# Shaping an antibody Fv against a Synechocystis VOC domain-containing protein

Target, a VOC domain-containing protein from Synechocystis: MVFCKKAFLTIGTVHFAEVVAFYQCLLEQQPHPYAPVHYAEFHLPGMALAIFSPHSDHVQEFSCSDPSGFSLCLEVADLTTAIANIAEFHPSILKNSIIDASHGREIYLYDPAGNRLILHESC

Starting Fv, numbered sequentially along each chain: VH: QVQLVQSGAEVKKPGSSVKVSCKASGGFYFNDIISWVRQAPGQGLEWMGGILPFLDYTNYAQKFQGRVTITADESTSTAYMELSSLRSEDTAVYYCARADYDYDDDDYYYLYGLAIWGQGTTVTVSS VL: QSALTQPASVSASPGQSITISCTGTSSDVKDLKYLSWYQQHPGKAPKLLIFDVNKRPSGVSHRFSGSKSGNTASLTISGLQAEDEADYYCASDLDGFYYVFGTGTKVTVL

Modelled complex:
Amino acid sequence: MVFCKKAFLTIGTVHFAEVVAFYQCLLEQQPHPYAPVHYAEFHLPGMALAIFSPHSDHVQEFSCSDPSGFSLCLEVADLTTAIANIAEFHPSILKNSIIDASHGREIYLYDPAGNRLILHESC
Amino acid sequence: QVQLVQSGAEVKKPGSSVKVSCKASGGFYFNDIISWVRQAPGQGLEWMGGILPFLDYTNYAQKFQGRVTITADESTSTAYMELSSLRSEDTAVYYCARADYDYDDDDYYYLYGLAIWGQGTTVTVSS
Amino acid sequence: QSALTQPASVSASPGQSITISCTGTSSDVKDLKYLSWYQQHPGKAPKLLIFDVNKRPSGVSHRFSGSKSGNTASLTISGLQAEDEADYYCASDLDGFYYVFGTGTKVTVL
Repeated sequence: MVFCKKAFLTIGTVHFAEVVAFYQCLLEQQPHPYAPVHYAEFHLPGMALAIFSPHSDHVQEFSCSDPSGFSLCLEVADLTTAIANIAEFHPSILKNSIIDASHGREIYLYDPAGNRLILHESC
Repeated sequence: QVQLVQSGAEVKKPGSSVKVSCKASGGFYFNDIISWVRQAPGQGLEWMGGILPFLDYTNYAQKFQGRVTITADESTSTAYMELSSLRSEDTAVYYCARADYDYDDDDYYYLYGLAIWGQGTTVTVSS
Repeated sequence: QSALTQPASVSASPGQSITISCTGTSSDVKDLKYLSWYQQHPGKAPKLLIFDVNKRPSGVSHRFSGSKSGNTASLTISGLQAEDEADYYCASDLDGFYYVFGTGTKVTVL
């Protein structure tokens, strides 16, 4: 059995600058802590999201994110507004379909490293 | 629950070096950053530098650039600060410190600041 | 010389309120990014009182409050008590890898 003291999400990527810029715009947040090229930490409700550049001997482990069953789900108050705001810096979201589900509606998008996000609005 | 335990007091001669240790009793988390802060007798707090151990990334205050080396040993969850070419002005208490998260009724808060401090290590530089 | 300037000392009687200022004077600290306040009793390590200008960690008394206006942050201690006699420091947390501490303020309870 694993006794977990703390949980947070990390993204190791060779596309550090592009991925950081994506989350800066998406979250409307400057990363902190922040070491350019090396490390950026965003603070979501209830968890941290950290982006790092892998050391050269670990690059292969972080070279590909798709296809994956893993997603970061972000609950939003108004999906239509969120899509409009995201389209200003990530217009490819407009090509994606809104999916109606029993618990609300959602849309997929992908960060510059290919990691899936799900924006979900509850009914 | 994370505590920072520092090495004991040191007496050094001018021109020598000192290496202070700081052990994280609960271990290092991936995102831990250990800062070093000193305080000369009767003086204020002075940030010296910091390290993110998992990336071996360091940053130093310009005043100490070239004299300070901050390292970490992930296997022992211990950070080190080495200050070289010691002078009498380097007589001070040396602290390690880190940020933390606060949990209150399942709410998660990042504490933008140095929330956890070691007990301090007195370094005396005298001839 | 620190780019975060504080008054050297402040004193008041028990039950009164005091305010400690912290003014940023250089371009890298004038915005008082993530400004924090620390309390330090003699012979002890500093204790974080206030972070991000006005937020209080759990376990810190509601008598401590913070604010910011322009290039000046303020720590207010209301209902001053004897145990509040200590040194107080502001600090700017520029990027989590670089901190600047203020000059420090000694609070004396008369």

Every structure and outcome below is a computed prediction, and none has been measured in the laboratory.

## Around CDR-H1 and target His32

Would the VH G26S + VL G96A mutant lose grip on the target?

Result: No, its predicted grip stays about the same. VH Ser26 keeps the backbone hydrogen bond to target Lys5. VL Ala96 trades glycine's backbone bond to target His32 for one to target Tyr34, displacing that of VL Asp95. The starting design remains the incumbent.

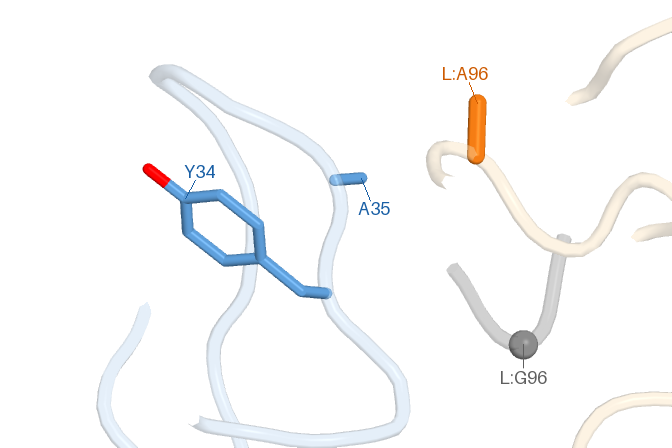
VL G96A near target Tyr34 and Ala35, with the old binder overlaid on the new pose; close-ups show old side chains gray, new ones orange and target residues blue. These views use one predicted model apiece and draw its polar contacts as dashes; some don't hold up in repeat predictions, and the text doesn't count them.

Which way does affinity move with VH Y101M + Y110L?

Result: Predicted affinity stays put. In CDR-H3, Met101 still rests against target Lys6 but lacks tyrosine's hydrogen bond to Glu41 and its packing on His43. VH Leu110 lets go of target His32, Pro33 and His43. Both rings appear dispensable.

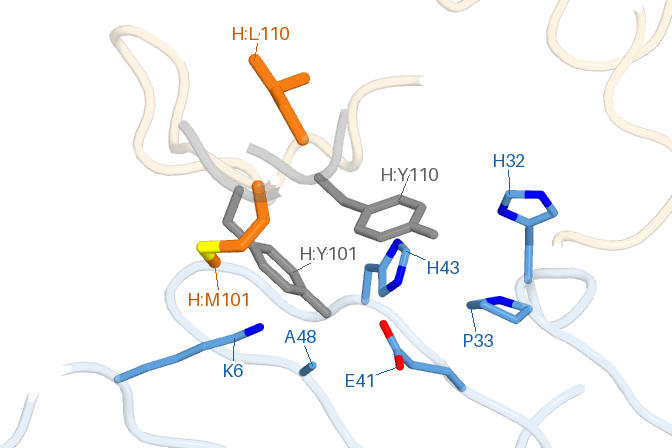
VH Y101M + Y110L with target Lys6, His32, Pro33, Glu41 and His43.

Which binds more tightly, the VH F30V + L52F mutant or the incumbent?

Result: The incumbent, by prediction. VH Phe30 spans target Phe8, Thr10 and Phe52, whereas valine reaches only Phe8. In CDR-H2, the new phenylalanine meets target Tyr39 as leucine did. Either replacement could be responsible.

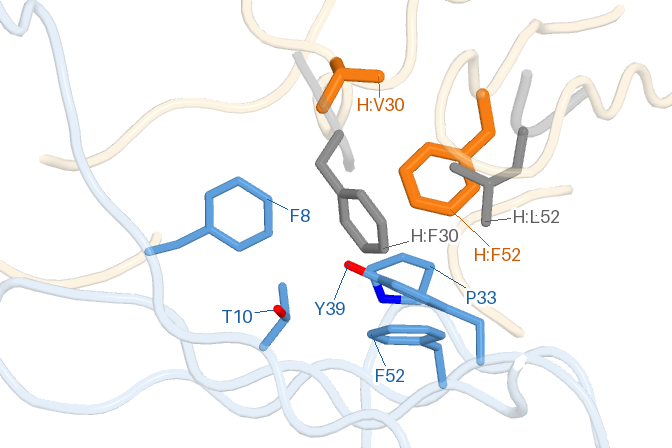
VH F30V + L52F with target Phe8, Thr10, Tyr39 and Phe52.

Does VH F30D enhance binding?

Result: No, it reduces predicted binding. Aspartate also retains only target Phe8, and the VH Gly26 bond to target Lys5 disappears. A charge is probably costly to bury against this aromatic patch.

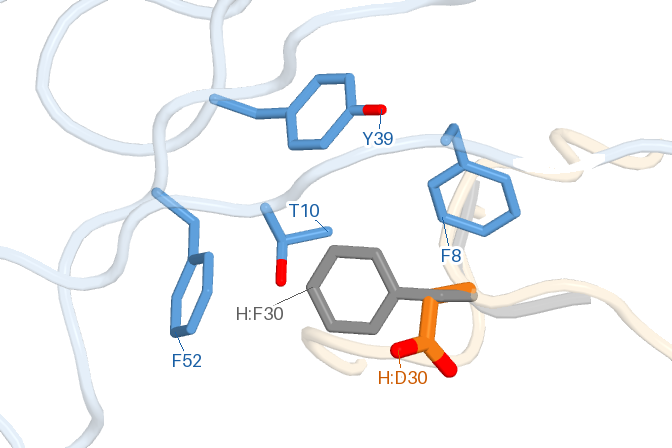
VH F30D with target Phe8, Thr10, Tyr39 and Phe52.

## The CDR-H3 and CDR-L3 loops

Gain, loss or no change from VH Y108D?

Result: No change is predicted. Tyrosine lies against target Gly46 and Met47, while aspartate finds no lasting partner. VH Tyr109 picks up Met47, so the loop may compensate by rearranging.

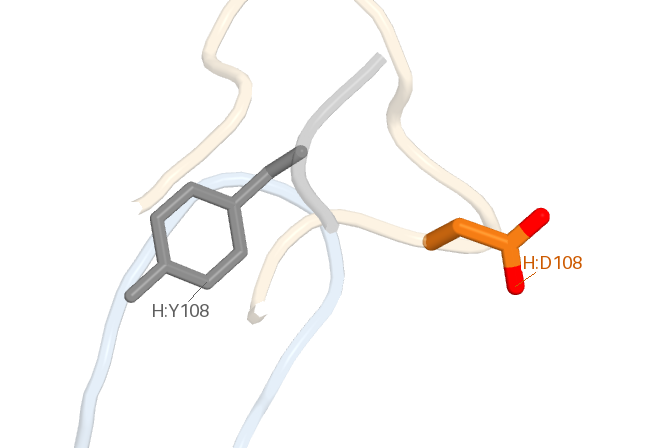
VH Y108D, with the old binder overlaid on the new pose and no target residue near enough to draw.

Would the VL D93N mutant have a looser hold?

Result: No, the modelled hold is much the same. Asparagine preserves aspartate's hydrogen bond to target His32 and adds a backbone bond, though the packing is lost. The negative charge seems unnecessary here.

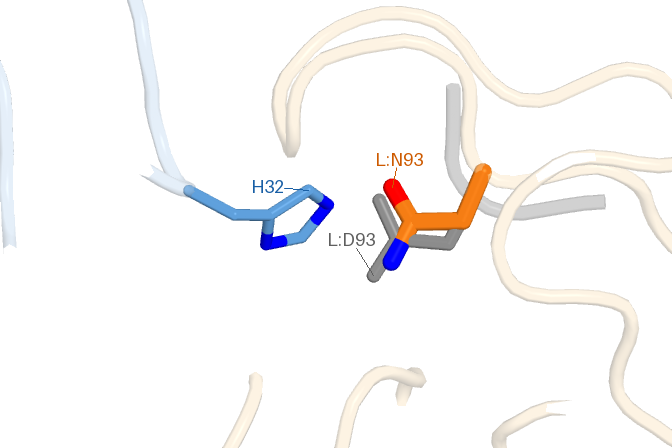
VL D93N beside target His32.

In which direction does VH Y101D shift affinity?

Result: Neither, in the model. Aspartate forms a salt bridge with target Lys6 but gives up tyrosine's contacts with Glu41 and His43. The exchange may simply balance out, and the starting design still stands.

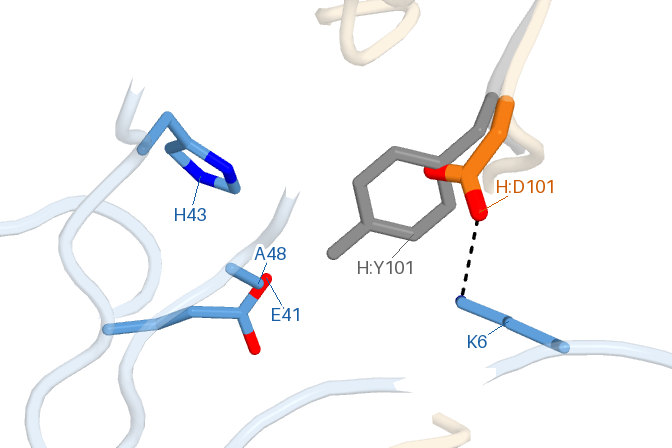
VH Y101D with target Lys6, Glu41, His43 and Ala48.

Compare the VL Y98R mutant with the incumbent: which binds more tightly?

Result: The mutant is predicted to, and it becomes the incumbent. Neither tyrosine nor arginine at this CDR-L3 position touches the target consistently. A separate residue, VH Arg98, is no longer close to the like charge of target Lys6. That relief also occurred in both neutral VH Tyr101 mutants, so the contacts leave this gain unexplained.

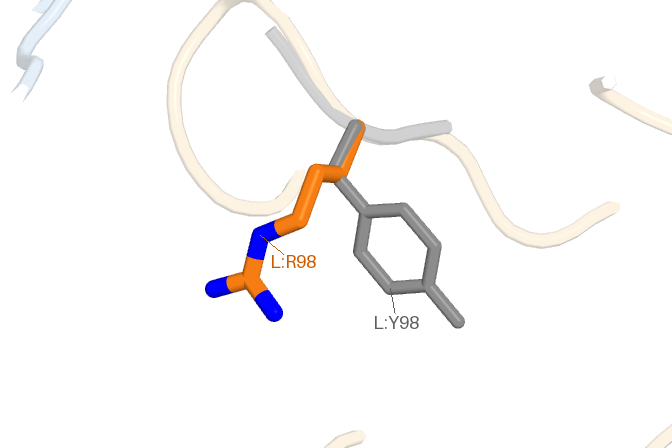
VL Y98R, with no target residue near enough to draw.

Does VL D95N strengthen binding?

Result: No, computed binding weakens. Both residues make the same backbone-to-backbone hydrogen bond with target Tyr34. Aspartate's charge may matter, although the contacts do not show how.

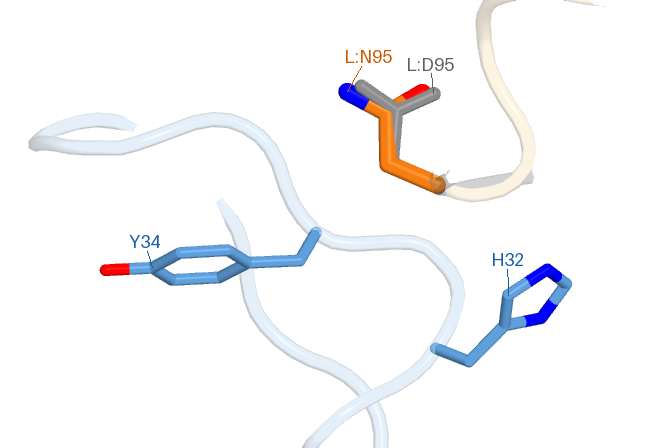
VL D95N with target His32 and Tyr34.

Is VL D93Q a gain, a loss or no change?

Result: A predicted loss. Glutamine keeps the hydrogen bond to target His32 but not aspartate's packing. Asparagine shed that packing without penalty on the earlier incumbent, so glutamine's extra length is the likelier problem.

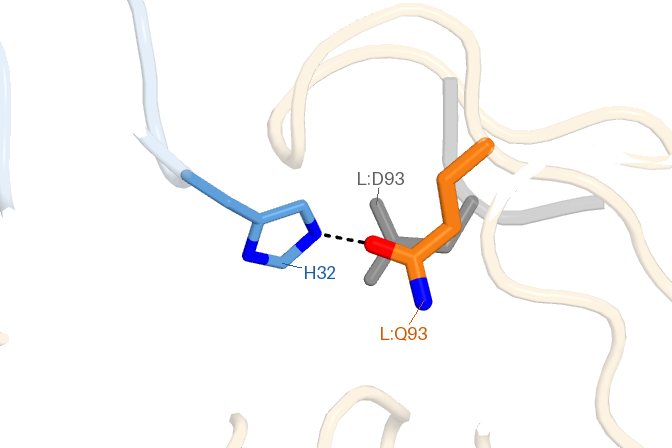
VL D93Q beside target His32.

## CDR-H1, CDR-L1 and their neighbors

Would VH N31F loosen the grip?

Result: No, the expected grip is about equal. Asparagine touches target Phe8 and hydrogen-bonds to Glu41, whereas phenylalanine settles against Thr10, Tyr39, Ala50 and Phe52. VH Phe30 loses target Phe8. The broader packing may only repay what is surrendered.

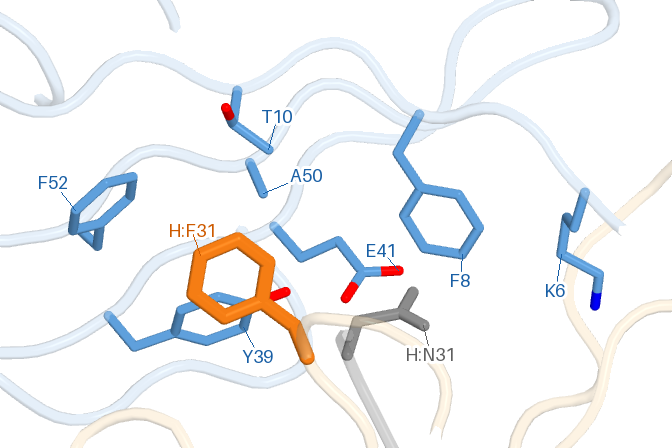
VH N31F with target Phe8, Thr10, Tyr39, Glu41, Ala50 and Phe52.

Where does affinity go with VL Y34D + L94M?

Result: Downward, by prediction. In CDR-L1, VL Tyr34 leans on target His32, which aspartate only grazes. VL Met94 loses leucine's faint contact with the same histidine. Thinner cover around it is a plausible cause, though the replacements cannot be separated.

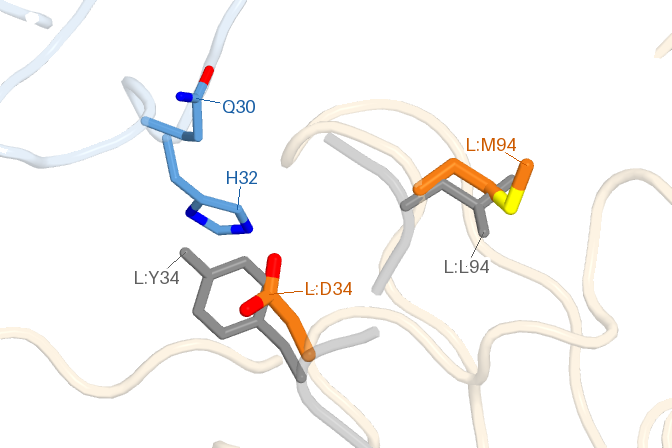
VL Y34D + L94M with target Gln30 and His32.

Which is the tighter binder, the VH F30A + Y110Q mutant or the incumbent?

Result: The mutant, in the model, and both replacements join VL Y98R in the new incumbent. VH Ala30 keeps only target Phe8, and VH Gln110 drops tyrosine's contacts with target His32, Pro33 and His43. Meanwhile, VH Tyr103 gains a hydrogen bond to target His43 and packs against it and Gly46.

Removing bulk may let CDR-H3 seat differently, but neither replacement can be credited alone. Evidently a design can improve without the VH Phe30 ring, despite the earlier valine and aspartate mutants.

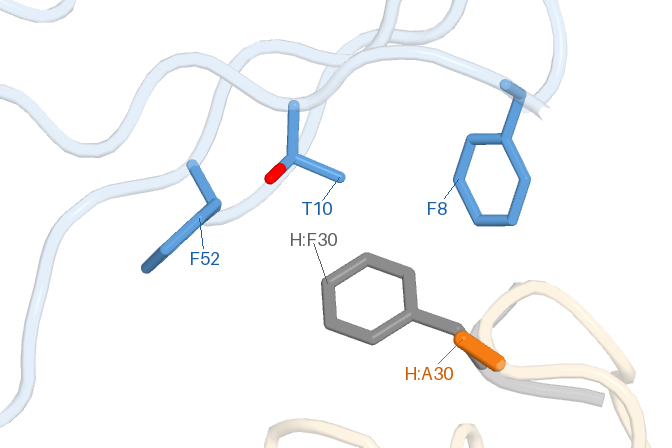
VH F30A with target Phe8, Thr10 and Phe52.

Does VH L111I + VL Y34L improve binding?

Result: No, predicted binding falls. VL Leu34 maintains tyrosine's contact with target His32, but VH Ile111 loses the one leucine made. VH Tyr103 also gives up its hold on target His43 and Gly46. Isoleucine's branching near the backbone might disturb CDR-H3, though it is not tested alone.

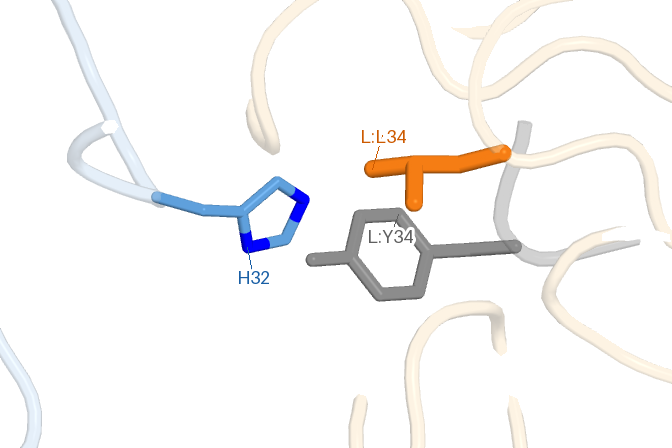
VL Y34L beside target His32.

## CDR-H2 and the third loops

Gain, loss or no change from VH Y57R + Y101L?

Result: A large predicted loss. In CDR-H2, Arg57 keeps touching target His38 and adds a hydrogen bond to it, but abandons Ala35. VH Leu101 swaps packing on target Lys6 and His43 for a backbone bond to Lys6. VH Tyr103 loses target His43 and its bond to the Met47 backbone. Earlier tolerance at VH position 101 casts suspicion on arginine, but that position may matter more in the rearranged loop.

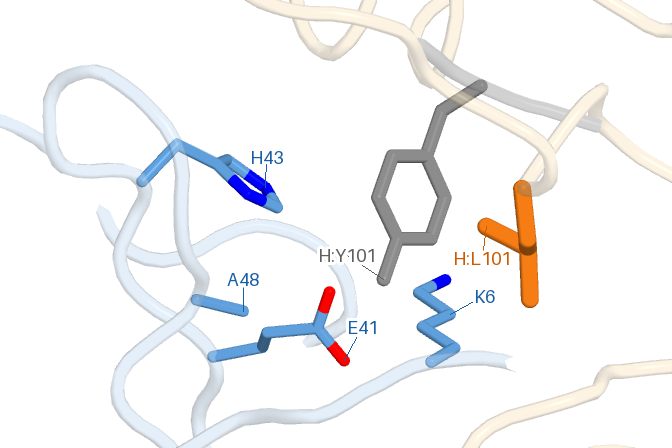
VH Y101L with target Lys6, Glu41, His43 and Ala48.

Would the VH F54L + VL D95T mutant lose grip?

Result: Yes, its modelled grip loosens. VH Phe54 packs against target Phe52, while leucine merely brushes Tyr39. VL Thr95 retains the backbone bond to target Tyr34, as asparagine did in another weakened mutant. VH Tyr101 and Tyr103 both leave target His43. Either replacement could contribute.

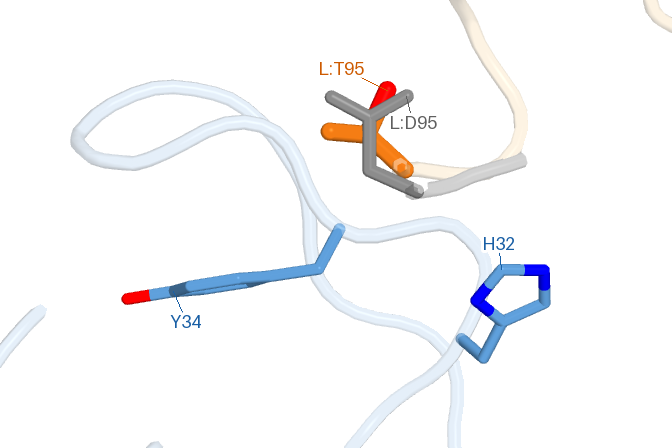
VL D95T with target His32 and Tyr34.

Which way does affinity move with VH D107M + VL Y34I?

Result: Nowhere, according to the prediction, so the incumbent stays. VH Met107 reproduces aspartate's packing on target Pro45 and Gly46 and its backbone bond to Gly46, suggesting that side-chain identity matters little here. VL Ile34 covers target His32 as tyrosine did, so a ring seems optional.

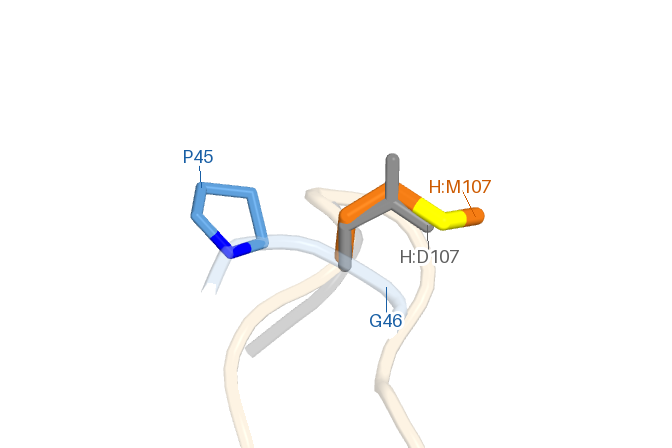
VH D107M with target Pro45 and Gly46.

## What the target wants

The best design carries VH F30A + Y110Q and VL Y98R. It is predicted to bind far better than the start, with moderate confidence in the modelled interface.

Final sequence: VH: QVQLVQSGAEVKKPGSSVKVSCKASGGFYANDIISWVRQAPGQGLEWMGGILPFLDYTNYAQKFQGRVTITADESTSTAYMELSSLRSEDTAVYYCARADYDYDDDDYYQLYGLAIWGQGTTVTVSS VL: QSALTQPASVSASPGQSITISCTGTSSDVKDLKYLSWYQQHPGKAPKLLIFDVNKRPSGVSHRFSGSKSGNTASLTISGLQAEDEADYYCASDLDGFRYVFGTGTKVTVL

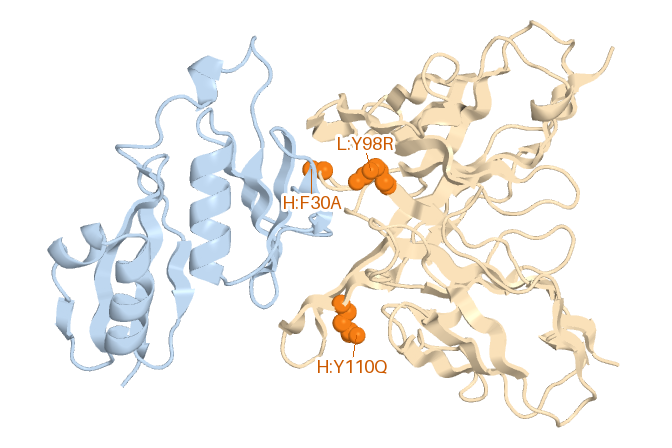
The final complex, with the target pale blue, the binder pale orange and the changed side chains as orange spheres.

The predictions favor a CDR-H3 in which VH Tyr103 packs on target His43, Gly46 and Met47 and hydrogen-bonds to His43 and the backbone of Met47 and Ala48. Every weakened mutant of the final design loses this tyrosine's hold on His43, although it is never itself replaced.

Around target His32, they favor a short hydrogen-bonding side chain at VL 93, either aspartate or asparagine, with nonpolar cover from VH Leu111 and tyrosine or isoleucine at VL 34. Aspartate is preferred at VL 95, beside target Tyr34, and arginine at VL 98 helps without direct contact.

On the target's aromatic face, the favored design sets VH Leu52, Phe54 and Leu55 against Tyr39 and Phe52, and VH Tyr57 against Ala35 and His38. Small VH Ala30 beside target Phe8 works when paired with VH Gln110.

The predictions disfavor aspartate at VH 30, glutamine at VL 93, asparagine at VL 95 and, most strongly, VH Y57R + Y101L. A new salt bridge or broader packing is not enough by itself, so judge each replacement by what happens across the whole interface.